# Notes on a Minibinder for the Ribosome Maturation Factor RimM

The target is the ribosome maturation factor RimM from Chromatiales; the sequence may be one domain of it.

Target sequence: MTASTGPVDPVVIAQLGRPYGIKGWVWLQVFTRPVDNIKRYREVYLRDDRGQARPARIEKLTVHPKGVTAKFAGVEDRTAVEQLGRAEIVVGRDALPPTGPEEYYWRDLIGCEVVHVSGQTLGQVRDMLETGANDVLVVDGDRERLIPFLPDDVIRGVDLDARRIEVDWDPEF

Starting minibinder: SPELERNLERIGRYIRRNYLKAGLSLRELVQLAADEFFERFGKDDAAEIPKRLIQIASEIVREQQ

Co-folded model of the target and the binder:
């Protein structure tokens, strides 16, 4: 095992977006579900595009109708926010609360194999799409499919250890 | 509900009329349809709307081929 600059078994819970104002606030793309679960995390790591992670602390976090903004300790102006870039907010997996069906973290689903209840392989989750309501799996197979993440309706099982999602979704869509 | 079905039908017609020949991807069509639906009709009963709009957009993608 090589030395790590971040948490063991990191999970990405958000990604930094554009600066918000001039006092060190930043927009977040939040991957926790429900979105409000991001409020539970104060002691986190910021991981840059080179994979270097450093400890960080979220002092304040505001949920707006249009999104989420955060204020990090020691990040006091727009220039400081810009220097963070598109850093990822990560925590160790053991810092996560126990999960239910609707608490799957967005990034944990990427890469999972998607299989129809009939046994037909539909492809792998490449991305997630926000529609303003529920999340949608972007599945890359023989063609792109969009599969709504609706537990106990469309989503019949999620096995993150096996990297497998079982769906009841018409393969023709 | 009959009202939901009418509203989805209106969005389907709108998307076909404006974008059928545009060569847009499924992702692009779903996003356009969702934006238009929620702007016109709001987000009440929102949980089922993306499911239905994905189905509509999938039909439109097949019509493009």

All structures and effects described here were computed by a prediction model, and none has been confirmed by experiment.

## R62P

The starting design served as the first template. R62 sits late in the binder's helix 3, where its side chain hydrogen-bonded to the backbone of target residue E172. The variant replaced it with proline.

The change was predicted to weaken binding, and the template stayed as it was. The model did not place the variant confidently, so its new contacts cannot be read. Proline cannot make arginine's hydrogen bond and tends to disrupt helices, which probably contributed.

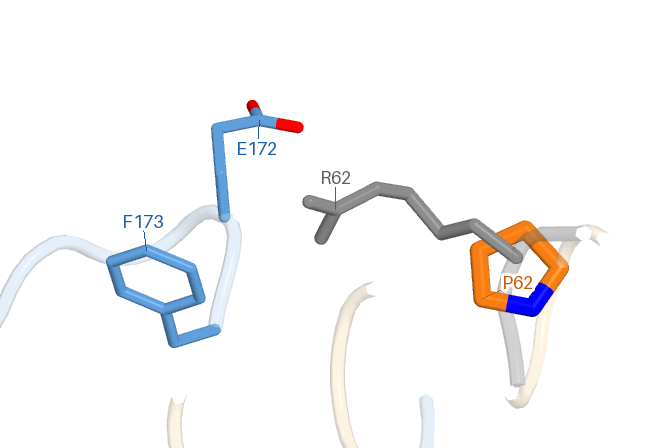
R62P, with the old side chain in gray, the new one in orange and target residues E172 and F173 in blue, the variant laid onto the earlier design's pose. Only one of the repeated predictions is pictured each time, with dashes for its possible hydrogen bonds; the discussion ignores those that don't recur across predictions.

## L26E, V30A, A34S and K51G

Three changes fell in helix 2 and one in helix 3. L26 packed against target residues R145 and L146, V30 against L146, and A34 came only lightly near T131. K51 lay along target residues P148, L150 and W169 and formed a salt bridge with D153.

This variant was predicted to impair binding severely, so none of its changes was kept. No reliable placement emerged. Loss of nonpolar surface beside L146, together with loss of the lysine side chain, is a plausible cause, but the four effects cannot be separated.

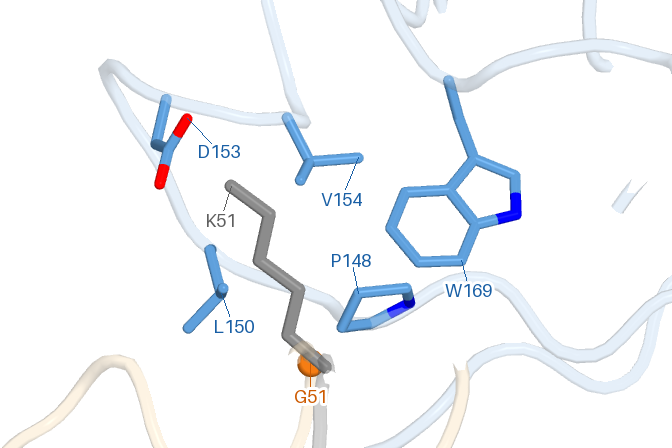
K51G, shown with target residues P148, L150, D153, V154 and W169.

## P50Y

P50, in helix 3, packed on target residue A133 and did little else. The variant put tyrosine there.

The prediction was a large improvement in binding, and Y50 became part of the template. Y50 hydrogen-bonded to the side chains of target residues T131 and N134 and to the backbone of N134, while packing on N134, V136 and P148. The pose shifted: D35 gained a hydrogen bond to the backbone of G132, but K51 lost its salt bridge with D153. Tyrosine probably suited this mixed surface because it offers both an aromatic ring and a polar hydroxyl.

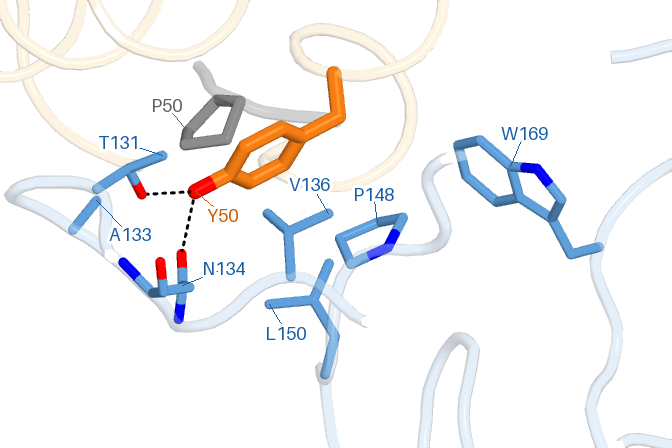
P50Y, shown with target residues T131, A133, N134, V136, P148, L150 and W169.

## R27L, Q31Y and Y50I

In the new template, R27 in helix 2 formed salt bridges with target residues D127 and E144 and packed on V138. Its neighbor Q31 packed on L129 and hydrogen-bonded to the backbone of E130. Y50 had the contacts just described. All three were replaced, by leucine, tyrosine and isoleucine.

Binding was predicted to be far weaker, and the template was retained. L27 made only slight contact with L129 and L146, Y31 had no steady partner, and I50 packed on T131 alone. The pose also moved. Isoleucine and leucine cannot replace the polar bonds that were lost, though the share of each change is unknown.

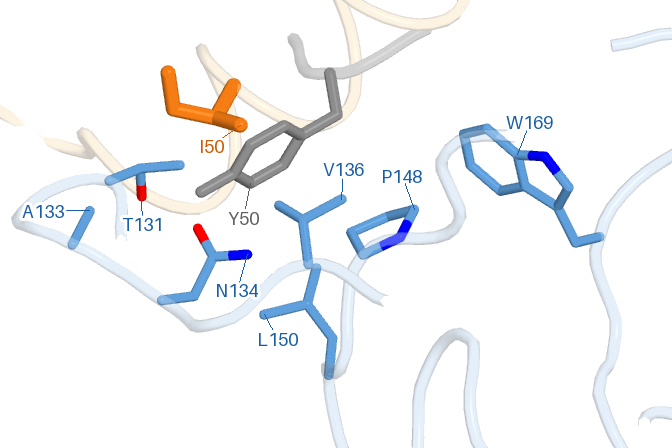
Y50I, shown with target residues T131, A133, N134, V136, P148, L150 and W169.

## R27L, A47M and I54L

R27 again lost its charge, this time alongside two changes in helix 3. A47 lay lightly against target residues L150, D153, V154 and W169, and I54 packed on L146 and W169.

The variant was predicted to weaken binding greatly, and it was set aside. Its pose was too uncertain to interpret. Losing a positive charge near D127 and E144 may have mattered, but the larger side chain at 47 and the reshaped one at 54 are equally open explanations.

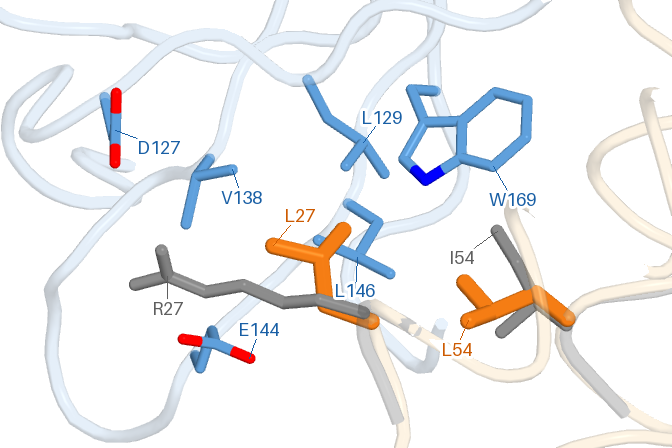
R27L and I54L, shown with target residues D127, L129, V138, E144, L146 and W169, the variant laid onto the earlier design's pose.

## R27V, D35L, K43A and Y50F

Here R27 and Y50 changed together with D35, which hydrogen-bonded to the backbone of target residue G132, and K43, a loop residue packed on A133.

Binding was predicted to be weaker, so the template did not change. V27 packed on L129 and L146, L35 on T131, and F50 on V136, L146, P148 and W169, while A43 kept only a faint contact with A133. The variant thus had ample nonpolar contact but had given up several polar ones. Phenylalanine lacks tyrosine's hydroxyl, which may be part of the cost.

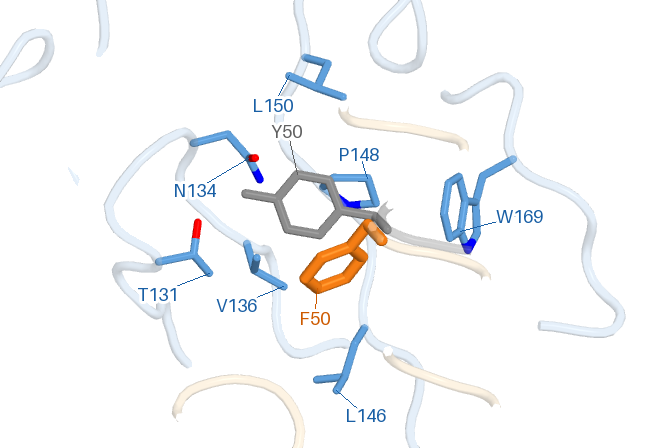
Y50F, shown with target residues T131, N134, V136, L146, P148, L150 and W169.

## A46F

A46, in the loop before helix 3, packed on target residue L150. This single change introduced a large aromatic ring.

It was predicted to impair binding severely, and A46 stayed. F46 packed on A133 instead, and the whole pose shifted. Q31 lost its contacts with L129 and the backbone of E130, and E48 came near D153, which has the same charge. The ring was probably too bulky for this spot.

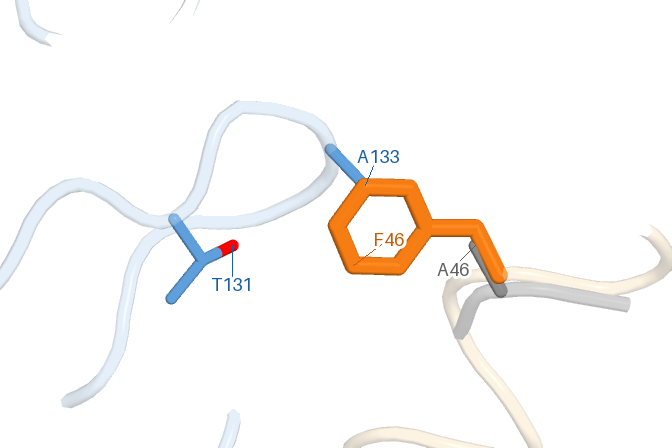
A46F, shown with target residues T131 and A133, the old binder laid onto the new pose.

## V30A, Q31E and K51N

V30 packed on target residue L146, Q31 on L129 with a hydrogen bond to the backbone of E130, and K51 on W169 and F173. The variant shortened the first, gave the second a negative charge, and replaced the third with a shorter, neutral side chain.

A large loss of binding was predicted, and the template stood. The model gave no dependable pose. A negative charge at 31, close to the acidic E130, is one likely problem, although this variant does not isolate it.

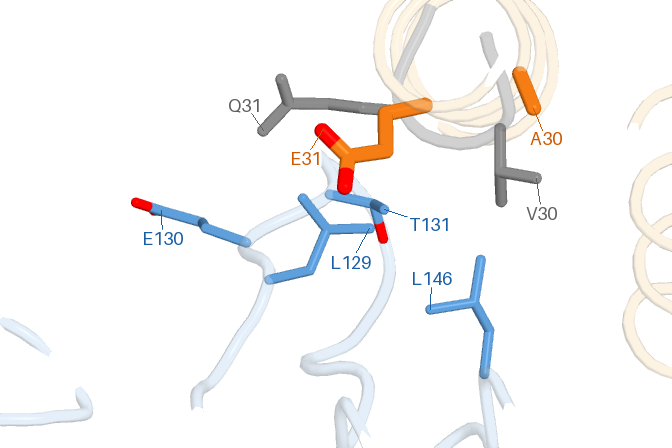
Q31E and V30A, shown with target residues L129, E130, T131 and L146, the variant laid onto the earlier design's pose.

## A47E

This variant changed only A47, the small helix 3 residue resting lightly against target residues L150, D153, V154 and W169.

It was predicted to weaken binding, and alanine was retained. E47 packed on A133, N134 and L150, but the pose shifted, and Q31 lost its contacts with L129 and E130. The longer side chain probably did not fit without moving the binder.

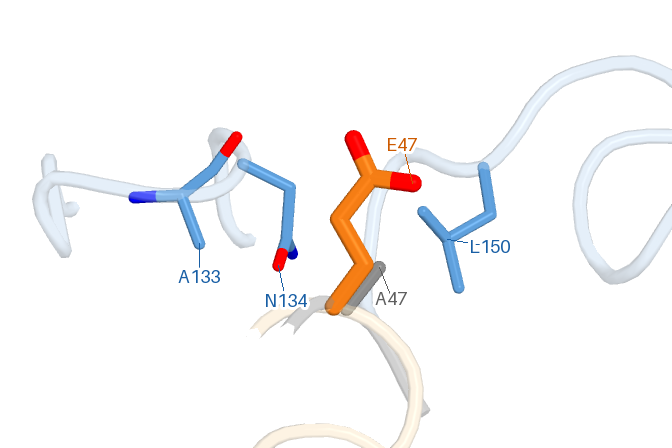
A47E, shown with target residues A133, N134 and L150, the old binder laid onto the new pose.

## D35Q, D45T and Q64R

D35 hydrogen-bonded to the backbone of target residue G132. D45, in the loop, and Q64, near the end of helix 3, had no steady contact with the target.

The combination was predicted to improve binding, and all three changes entered the template. Q35 hydrogen-bonded to the backbone of E130 and packed on T131, T45 hydrogen-bonded to N134, and R64 still touched nothing steadily. K43 also gained a hydrogen bond to the backbone of G132. Removing a negative charge near E130 may have helped, but the credit cannot be divided among the three.

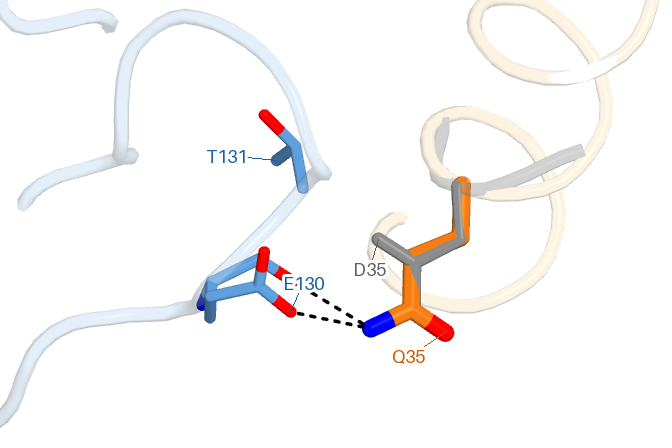
D35Q, shown with target residues E130 and T131, the old binder laid onto the new pose.

## A47Y

Position 47 changed alone once more, from alanine to tyrosine. A47 still had only light contact with target residues L150, D153, V154 and W169.

The predicted effect was a large loss of binding, and A47 stayed. Yet Y47 packed on V154 and W169 and hydrogen-bonded to the backbone of D170. The contacts alone do not explain the result; crowding by a bulky side chain is a reasonable guess.

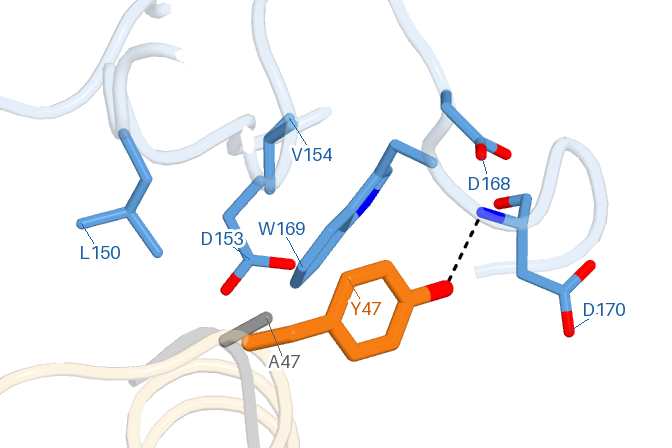
A47Y, shown with target residues L150, D153, V154, D168, W169 and D170.

## L24E, Q31D, F38L and K43A

L24 had no steady target contact. Q31 packed on target residue L129 and hydrogen-bonded to the backbone of E130, F38 packed on T131 and A133, and K43 packed on G132 and A133 with a hydrogen bond to the backbone of G132.

Binding was predicted to be far weaker, so the template was unchanged. No trustworthy pose was available. Placing aspartate near E130 would probably be unfavorable, but three other changes came with it.

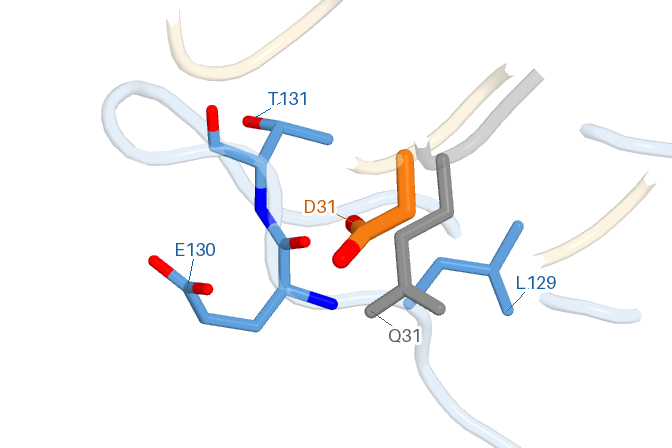
Q31D, shown with target residues L129, E130 and T131, the variant laid onto the earlier design's pose.

## A22K, R27K, Q35K and A46N

A22 touched nothing steadily. R27 had a salt bridge with target residue D127 and packed on L129, V138 and L146. Q35 packed on T131 and hydrogen-bonded to the backbone of E130, and A46 was only lightly near L150 and D153.

This variant was predicted to strengthen binding, and all four changes joined the template. K27 kept its packing but lost the salt bridge and lay near the like-charged R126. K35 still packed on T131, and the two residues' backbones hydrogen-bonded. A47's backbone gained a hydrogen bond to D153. Added positive charge may suit the acidic residues nearby, though no single change can be credited.

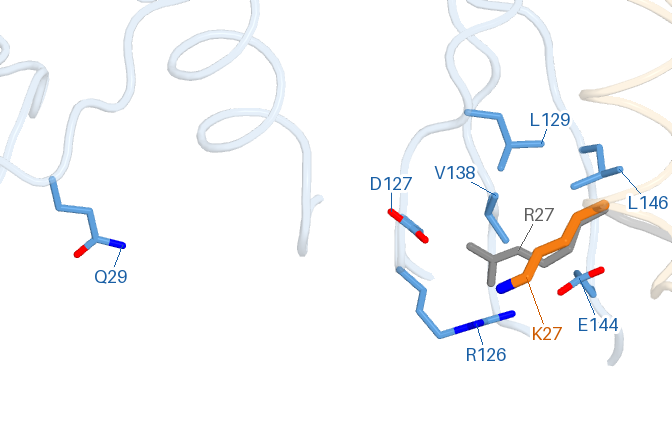
R27K, shown with target residues Q29, R126, D127, L129, V138, E144 and L146.

## Y50S

Y50 now packed on target residues T131, N134, V136, P148 and L150, with hydrogen bonds to T131 and to the backbone of N134. The variant replaced it with serine and changed nothing else.

A large loss of binding was predicted, and Y50 was kept. S50 retained a hydrogen bond to N134 but none of the packing, and the pose shifted. Serine has a hydroxyl but no ring, so the aromatic surface probably matters here.

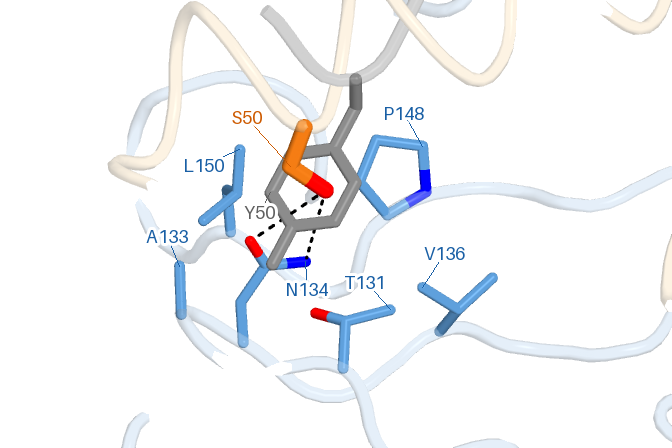
Y50S, shown with target residues T131, A133, N134, V136, P148 and L150.

## K27M, K35Q, F38L and I54T

K27 packed on target residues L129, V138 and L146, K35 and F38 both packed on T131, and F38 also reached A133. I54 packed on L146, W169 and F173.

The variant was predicted to impair binding severely, and it was not adopted. Its pose was unreliable. Two positive charges and some nonpolar surface disappeared together, so the main cause remains unclear.

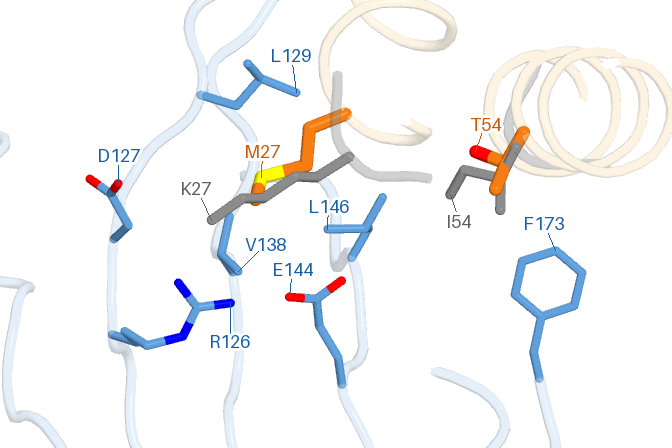
K27M and I54T, shown with target residues R126, D127, L129, V138, E144, L146 and F173.

## L26I, V30W and Q55L

L26 and V30 both packed on target residue L146 from helix 2, while Q55, in helix 3, packed on F173.

Binding was predicted to be weaker, and the template remained in place. W30 reached L129, T131, V136 and L146, and L55 still met F173, but I26 lost steady contact. Y50 no longer packed on T131 or N134. The large tryptophan may have gained its contacts at the expense of its neighbors.

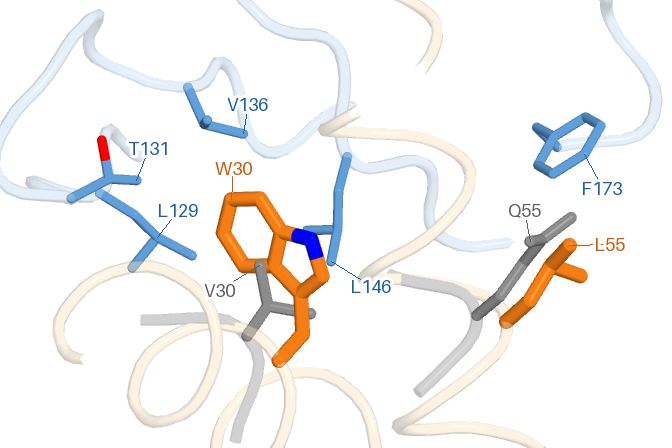
V30W and Q55L, shown with target residues L129, T131, V136, L146 and F173.

## K35H, F38L and K51Y

K35 packed on target residue T131 and shared a backbone hydrogen bond with it. F38 packed on T131 and A133, and K51 on W169 and F173.

The combination was predicted to weaken binding greatly, and it was dropped. H35 hydrogen-bonded to E130 and to the backbone of T131, and Y51 packed on W169, D170 and F173 with a hydrogen bond to the backbone of D170. L38 touched G132 and A133 but not T131. The many new contacts leave the size of the loss unexplained.

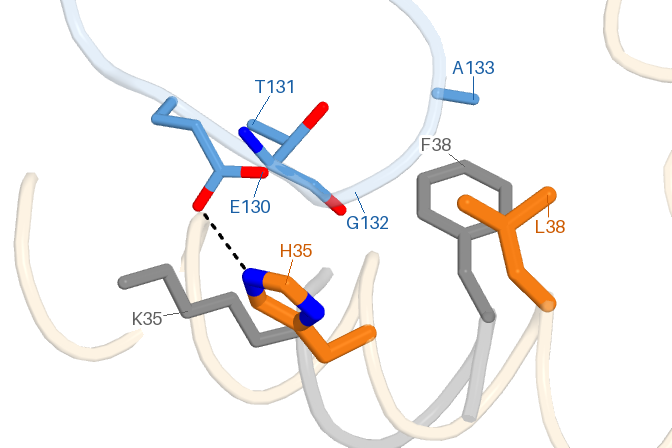
K35H and F38L, shown with target residues E130, T131, G132 and A133.

## F38S, K43A, T45Y and A47L

F38 had its packing on target residues T131 and A133, and K43 its packing on G132 and hydrogen bond to that residue's backbone. T45 lay lightly against A133, N134 and L150, and A47's backbone hydrogen-bonded to D153.

Binding was predicted to be far weaker, and the template was left alone. S38 made only passing contact, A43 made none, Y45 bonded to and packed on N134, and L47 packed on L150 and V154. Y50 lost its hydrogen bonds. Serine's small, polar side chain probably could not replace phenylalanine's packing, but the other changes confound the comparison.

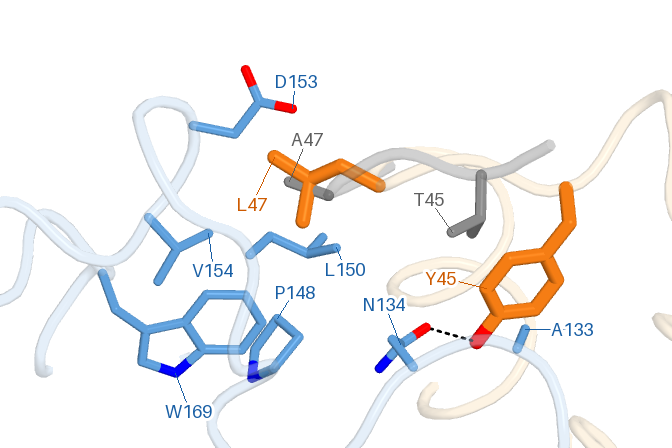
A47L and T45Y, shown with target residues A133, N134, P148, L150, D153, V154 and W169.

## F38Y

This variant isolated position 38, adding a hydroxyl to the ring that packed on target residues T131 and A133.

It was predicted to weaken binding, and F38 stayed. Y38 packed on G132 and A133 but lost T131, while K43 lost its contacts with G132. The extra polar group probably fitted poorly against this surface.

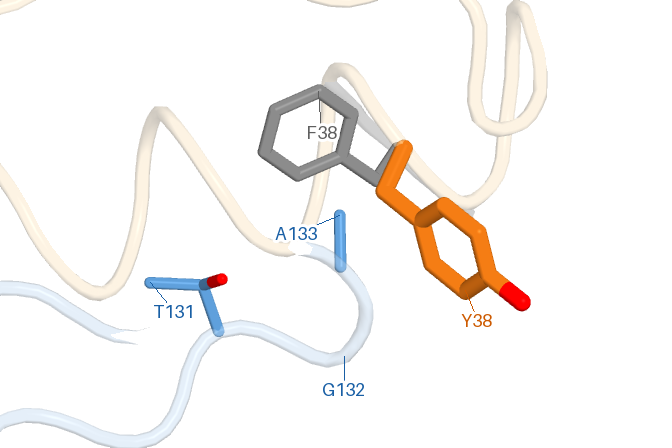
F38Y, shown with target residues T131, G132 and A133.

## The final design

The best design was therefore the template that followed A22K, R27K, Q35K and A46N. Relative to the start, it also carried P50Y, D45T and Q64R, and position 35 had gone from aspartate through glutamine to lysine. It was predicted to bind far more strongly than the starting design, with a confidently modelled interface.

Final design: SPELERNLERIGRYIRRNYLKKGLSLKELVQLAAKEFFERFGKDTNAEIYKRLIQIASEIVRERQ

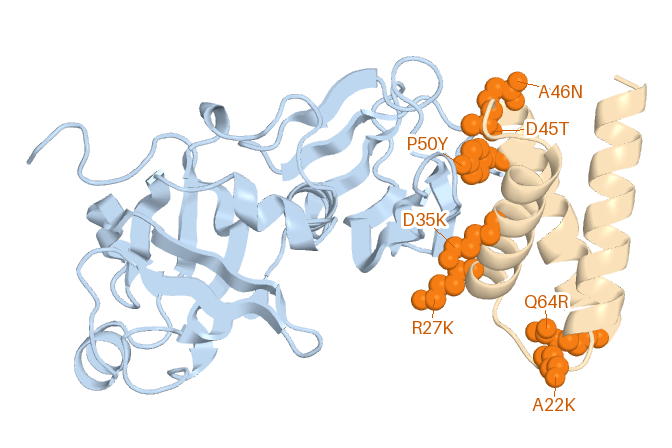
The whole final complex, with the target in pale blue, the binder in pale orange, and the side chains that differ from the start as orange spheres.

## What this target wants from a binder

The clearest lesson concerns position 50. The predictions favor tyrosine against target residues T131, N134, V136 and P148. Proline and serine, each compared with it directly, were both far worse. Isoleucine and phenylalanine also lost, but in company with other changes.

At position 38, the predictions favor phenylalanine against T131 and A133. Tyrosine was worse on its own, and leucine and serine appeared only in losing combinations. Position 47 favors alanine: glutamate and tyrosine each lost alone, and methionine and leucine lost in combinations. At 46, a large phenylalanine is best avoided, whereas asparagine was tolerated within a successful group.

Along helix 2, a long, positively charged residue at 27 is favored near D127, L129 and V138. Both arginine and lysine served, while leucine, valine and methionine appeared only in losing groups. Lysine at 35 belongs to the best design, but its own effect is unproven. Keeping L26 and V30 against L146, Q31 near E130, and K43 near G132 is the cautious choice, since every replacement there came in a losing combination. The same holds in helix 3 for I54 and K51, beside W169 and F173.

Overall, the predictions favor an aromatic residue with a hydroxyl at 50, a purely nonpolar ring at 38, a small residue at 47, and positive rather than negative charge facing the target's acidic patches. They also caution that extra contacts do not guarantee stronger predicted binding: A47Y gained several and still fared far worse.